# Substitutions in a minibinder for a 4Fe-4S ferredoxin-type protein

Our target is a 4Fe-4S ferredoxin-type domain-containing protein from Betaproteobacteria.

Target sequence: MMNPYQTLTSSILNQAGLNCHAVFRLADLPEAMRNSLHDANPDYLHYRQLILIGHGGKDFWAALTAQNSTQTEQQTQQLTRQDDQHPVDDFTVSKVNAFMQTEHPQTEYTLLYPGAYLLNLQELGQLAGWHHASPFMVGINASFGSWFAYRAVILANTDLPVTALHQSAPPCQRCEEKICIRICPAAALTVDSYDLQKCLHYRQQENSLCEVNCIARWSCPEAPEHRYTKEQMQYHYGCSIRMIKHIA

Starting binder sequence: GIRIRIGSAPYYVKAFFPNAEVYKISDDTYIYIFLENNRYNEPALYIVIEYVDEDGKKRVIVIEIPL

Predicted starting complex, target first:
């Protein structure tokens, strides 16, 4: 099935599972975003384009884990280790640098994300047409459901075709059953609200079904062919549960 | 643990995140608290401390608490 967000033909990005792209002119970004970029570093506004890169579906995790399985046992164990390790970011940065250096040699660029700059990824996702609201506070679209993520934002002096933004209808607008609300074990969801306290309390309970998972997200019928593996879910929600236990 | 980042201040945190709760600590220091999607397209609680360093440059501390 065709991925409407795969707007760059880069084999480096796409083979790594970094298969979602949106190219913006910096001049076309919202004024607040341009002002924030200028205040962080005046040189940022001299770049021609902003490139948003993400992944949809399971290809990114498969590529990441396949790379680790061909390395030494020490390197393979790094993927499942401590929460101060950033193997997802390291893999992404390596592939983005390879993309720019191979396909756009001698082009000035800087990696804005991952990085220290506070970036409103949800707003970029909305501008790119990747993000619509869901009751469980995870961005959702018709192509990947909730099974996508933001991986990189590049400022570059490229002259790539600006992405023609094709907005689709919000999936939850046409969803009548809203099983996510009914099945949430914490009863934290309505059509209009997300009760953070109920969610956090339930995730911390002994034998919680949401300790390393989100039952509401997992049960969503949108794009089930793109649903993450249980291993990927455990990686993400395992990281967050450790943080949640520290603040309780 | 808690994810903490230090970087250059975005002067427009409130305009960028209009639903942020804002706490003025001093003329030079503000705290912003909000929910936003993180790199994994998942909600996270953000606590952003905007301050002025010893050289007069605005800085931020970003505390990200994934949910």

Every structure and outcome we discuss is a computed prediction, not a measurement.

## 1. Y11F

We begin with Y11F, which takes the hydroxyl off a binder loop tyrosine resting against the target's Asp39. The substitution is predicted to be neutral, so the starting design remains our baseline.

Phe11 finds no lasting partner, while neighboring Tyr12 picks up target Ser36. The Asp39 contact appears dispensable.

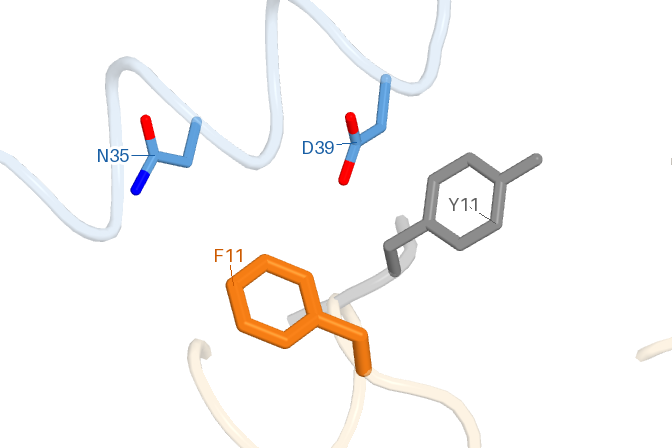
Y11F near target Asn35 and Asp39, with the old side chain gray, the new one orange and target residues blue. Dashes in these pictures mark polar contacts in a single prediction; the description keeps to bonds found in a majority of the models.

## 2. Y12L

Next door, Y12L replaces a tyrosine that has no steady hold on the target. This variant ranks worse, and we set it aside.

The binder can no longer be placed reliably, so contacts offer no explanation. Perhaps the ring supports the loop's shape.

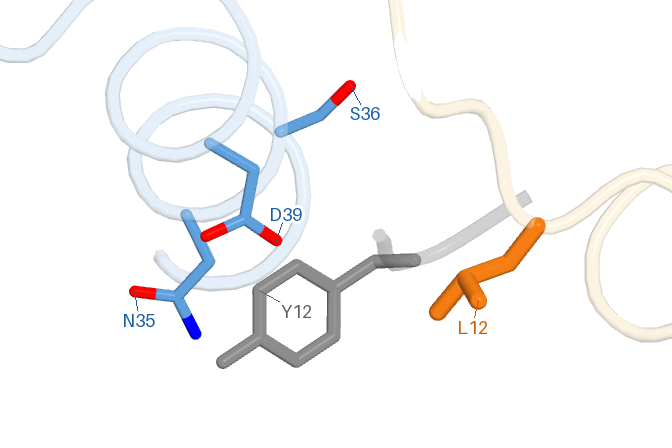
Y12L near target Asn35, Ser36 and Asp39.

## 3. F16S

Further along the loop, Phe16 lies against target Met33 and Asn120, and its backbone hydrogen-bonds to the latter. With F16S, the predicted effect is negative, and the baseline stands.

No trustworthy binding arrangement emerges. Serine is probably too small and polar to cover this patch.

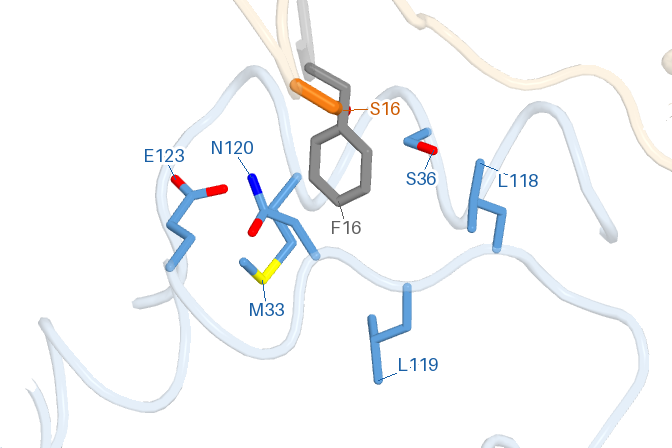
F16S near target Met33, Ser36 and Asn120.

## 4. Y40L

In another binder loop, Y40L replaces a tyrosine that leans on target Arg151 and His236. It is predicted to be deleterious, so we keep tyrosine.

The binder's placement again becomes uncertain. A purely nonpolar side chain may be a poor match for these polar neighbors.

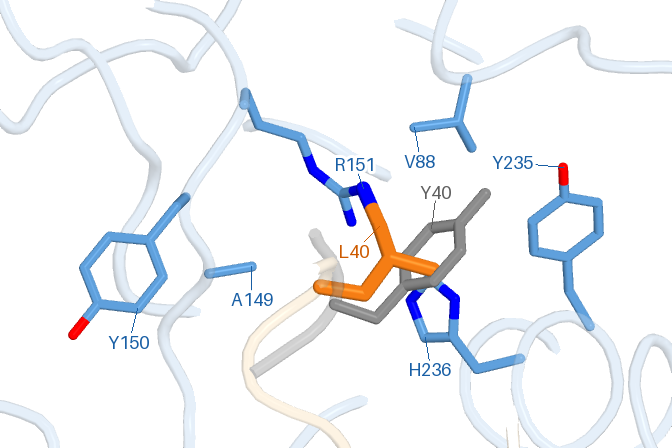
Y40L near target Val88, Arg151 and His236.

## 5. R39A

Now consider R39A. The binder's Arg39 forms a salt bridge with target Asp89 and touches Tyr113 and the positively charged Arg151, while its backbone hydrogen-bonds to Tyr150 and Arg151. The variant ranks far better and becomes the baseline.

Ala39 keeps the Tyr113 contact and the backbone bonds. Why would giving up a salt bridge help? Most likely, holding a bulky positive side chain beside Arg151 costs more than the bridge returns.

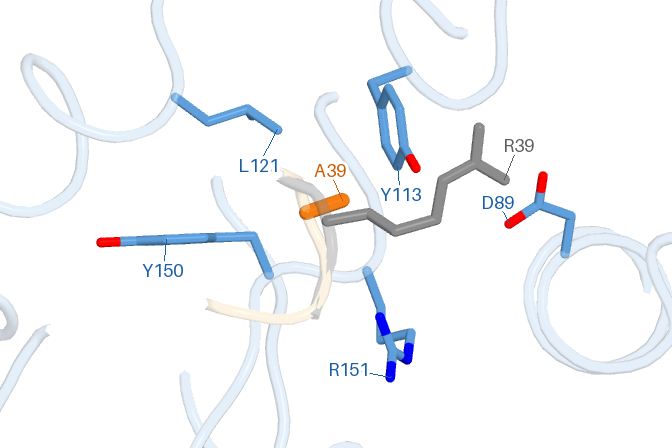
R39A near target Asp89, Tyr113, Tyr150 and Arg151.

## 6. F16L and Y40D

This round pairs F16L with Y40D. In the baseline, Phe16 meets target Ala32, Met33 and Ser36, and Tyr40 meets target Val88, Arg151 and His236. The predicted effect is positive, and we carry both forward.

Leu16 retains Ser36 and the backbone bond to target Asn120. Asp40 stays against His236 and forms a salt bridge with Arg151, offering a complementary charge that leucine lacks. That is a plausible reason, but we cannot credit either substitution alone.

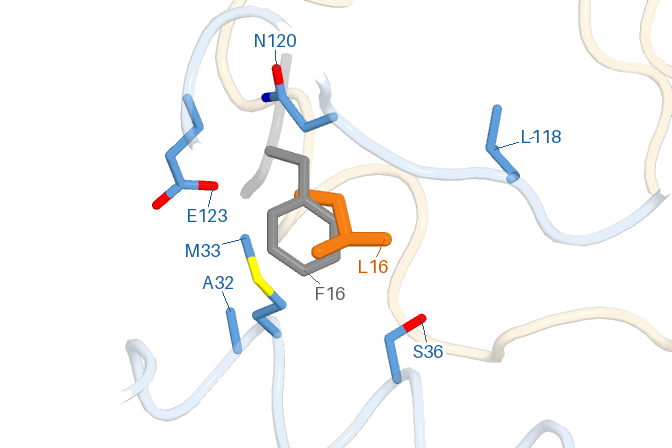
F16L near target Ala32, Met33, Ser36 and Asn120.

## 7. R5S and A15R

On the binder's first strand, Arg5 touches target Ala116 and hydrogen-bonds to the backbone of Gly115; loop residue Ala15 just grazes target Ala32. Together, R5S and A15R rank about level with the baseline, which stays.

Ser5 keeps Ala116 but loses the hydrogen bond, while Arg15 settles against Ala32. Gains and losses may cancel.

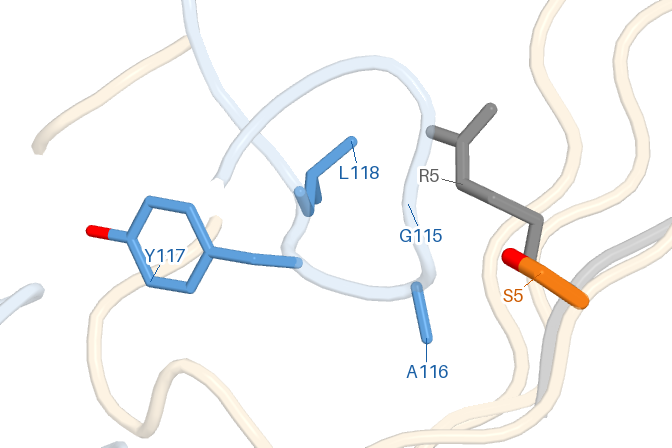
R5S near target Gly115 and Ala116.

## 8. L35Q and I65P

L35Q alters a third-strand leucine that brushes target Met137 and Leu196, and I65P alters a fifth-strand isoleucine resting on target Ile247. The pair ranks worse and is dropped.

Gln35 contacts Leu196, and Pro65 meets target Met243. Elsewhere, binder Glu42 loses its salt bridge to target Arg217. Proline, lacking a backbone amide hydrogen, may disturb the strand, though glutamine could share the blame.

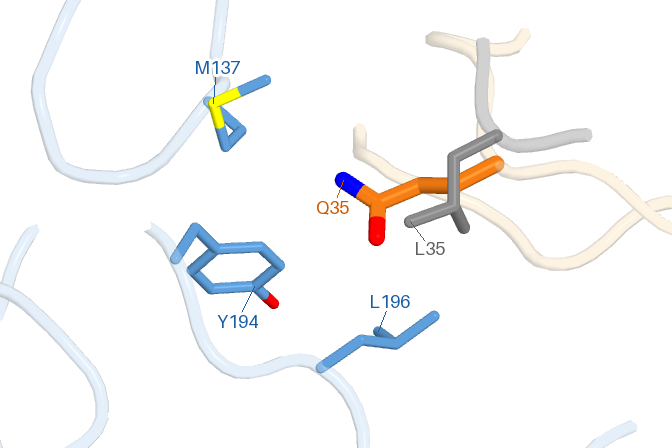
L35Q near target Met137, Tyr194 and Leu196.

## 9. P10Y and N41M

Next come P10Y and N41M. Loop residue Pro10 lightly touches target Ser36 and Leu118, while Asn41, on the fourth strand, hydrogen-bonds to the target backbone at Gly139, Ser146 and Phe148. The predicted effect is strongly negative, and we keep neither.

There is no dependable complex to inspect. Methionine cannot reproduce the bonds of asparagine's amide, which makes it a natural suspect, but losing proline could also reshape the loop.

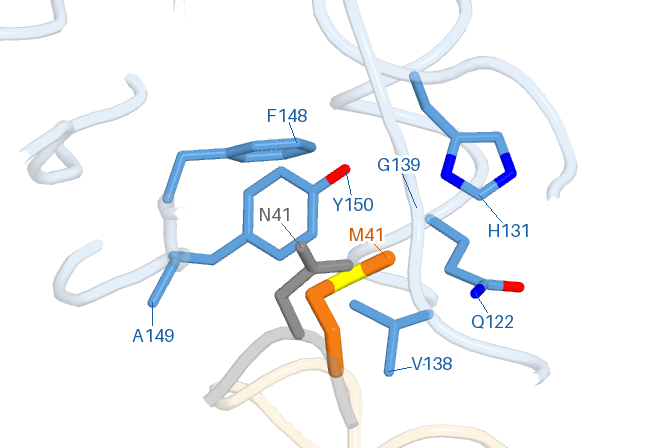
N41M near target Val138, Gly139 and Phe148.

## 10. S8P

Back on the first strand, Ser8 has no persistent target partner. S8P is predicted to be beneficial and joins the baseline.

Pro8 nestles against target Ala40. Its compact ring probably suits that small nonpolar surface, and it may also stiffen the backbone near the loop.

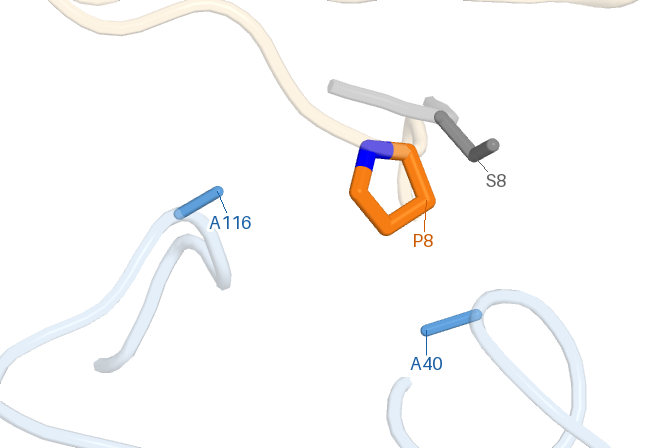
S8P near target Ala40 and Ala116.

## 11. P8W

P8W exchanges that proline, seated on target Ala40, for tryptophan. The design ranks worse, so proline stays.

Trp8 makes no stable contact, binder Arg5 leaves target Ala116, and binder Asn41 loses its bond to target Ser146. The large ring may fit poorly and shift the binder.

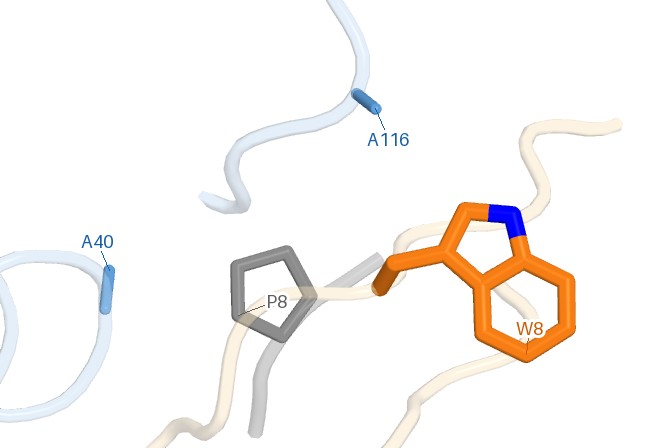
P8W near target Ala40 and Ala116.

## 12. P8F

P8F puts a smaller aromatic ring where proline meets target Ala40. Here the predicted effect is negative, leaving the baseline unchanged.

Phe8 also fails to engage, and binder Arg5 again loses target Ala116. Taken with serine and tryptophan, this suggests that proline's shape or rigidity matters more than hydrophobic bulk.

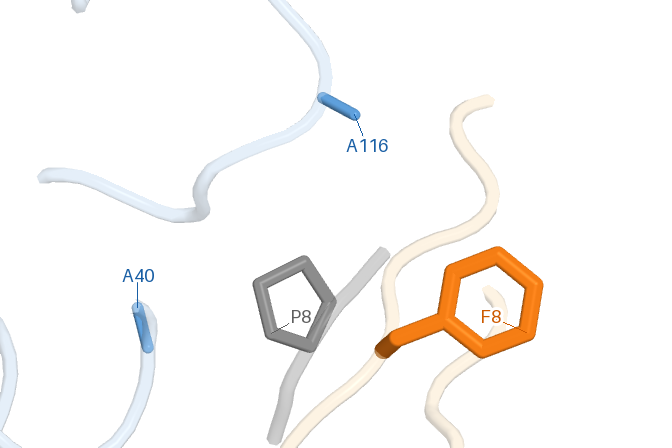
P8F near target Ala40 and Ala116.

## 13. V13A

V13A trims a loop valine that only skims target Leu118. It is predicted to be strongly deleterious, and we retain valine.

Ala13 has no steady target contact, but so small a loss hardly explains the result. Valine may brace the binder's own fold.

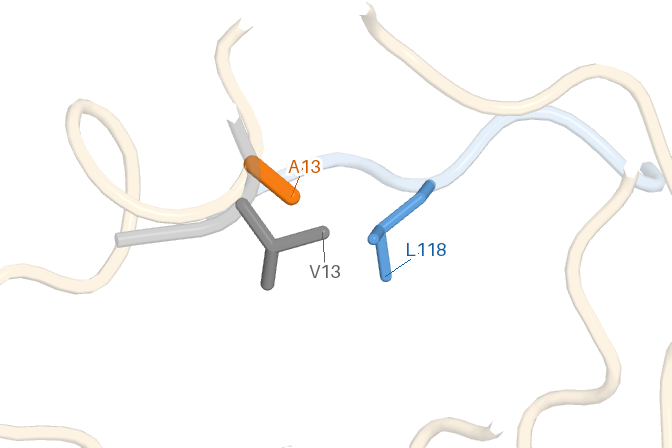
V13A near target Leu118.

## 14. L16F and E36K

Leu16 sits against target Ala32 and Ser36, with its backbone bonded to Asn120, and third-strand Glu36 hydrogen-bonds to target Gln122. Combining L16F with E36K gives a design that ranks worse, so neither is kept.

Lys36 still bonds to Gln122, but Phe16 makes only glancing contacts and loses the backbone bond. Binder Phe17 and Val48 also slip off target Asn120 and Leu118, respectively. Leucine may fit this loop better, although the charge reversal could contribute.

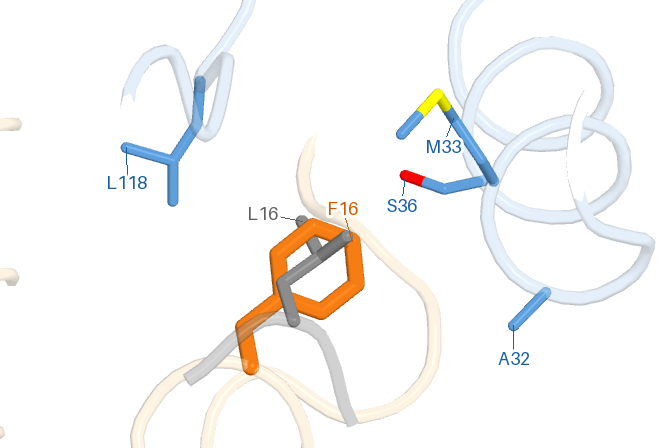
L16F near target Ala32, Met33, Ser36 and Leu118.

## 15. P43K

P43K replaces a fourth-strand proline lying against target Met137. The predicted effect is about neutral, and the baseline holds.

Lys43 keeps Met137 and reaches target Tyr194, but binder Glu42 loses its salt bridge to target Arg217, and binder Asn41 its bond to target Phe148. It looks like an even trade.

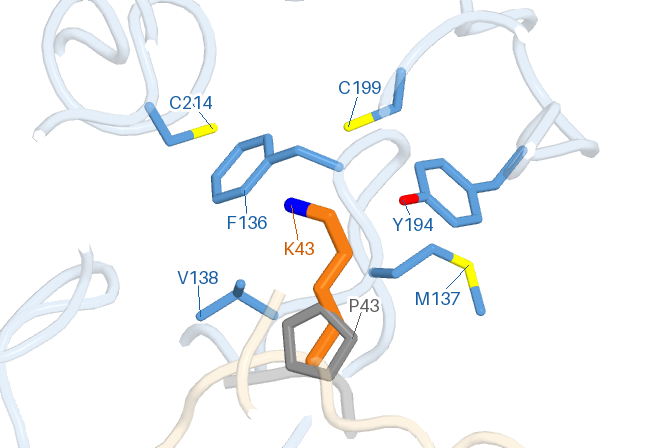
P43K near target Met137, Val138 and Tyr194.

## What the predictions favor

Our best design comes from round 10. It carries S8P, F16L, R39A and Y40D, and ranks far better than the start, with a confidently predicted interface.

Final binder sequence: GIRIRIGPAPYYVKALFPNAEVYKISDDTYIYIFLENNADNEPALYIVIEYVDEDGKKRVIVIEIPL

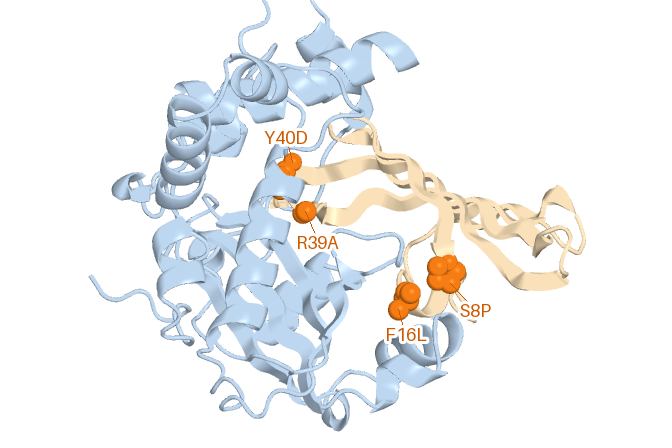
The final complex, with the target pale blue, the binder pale orange and side chains that differ from the start as orange spheres.

So what does this target want? The predictions favor a closely matched polar segment at binder positions 36 to 42. Small, uncharged Ala39 and acidic Asp40 suit the surroundings of target Arg151, although aspartate is tested only alongside Leu16. The binder's Asn37 and Asn41 supply amides for the target backbone, and Glu42 pairs with target Arg217.

Around that segment, they favor nonpolar side chains of fitting size: Pro8 on target Ala40, Leu16 on target Ala32 and Ser36, Phe17, Val48 and Val62 around target Leu118, and Ile65 and Leu67 against the target's helices.

They argue against arginine at binder position 39, aromatics at 8, serine at 16 and leucine at 40, and, from paired substitutions only, against methionine at 41 and proline at 65. They also favor keeping the binder's Tyr12 and Val13, since a residue with little target contact is not necessarily free to change.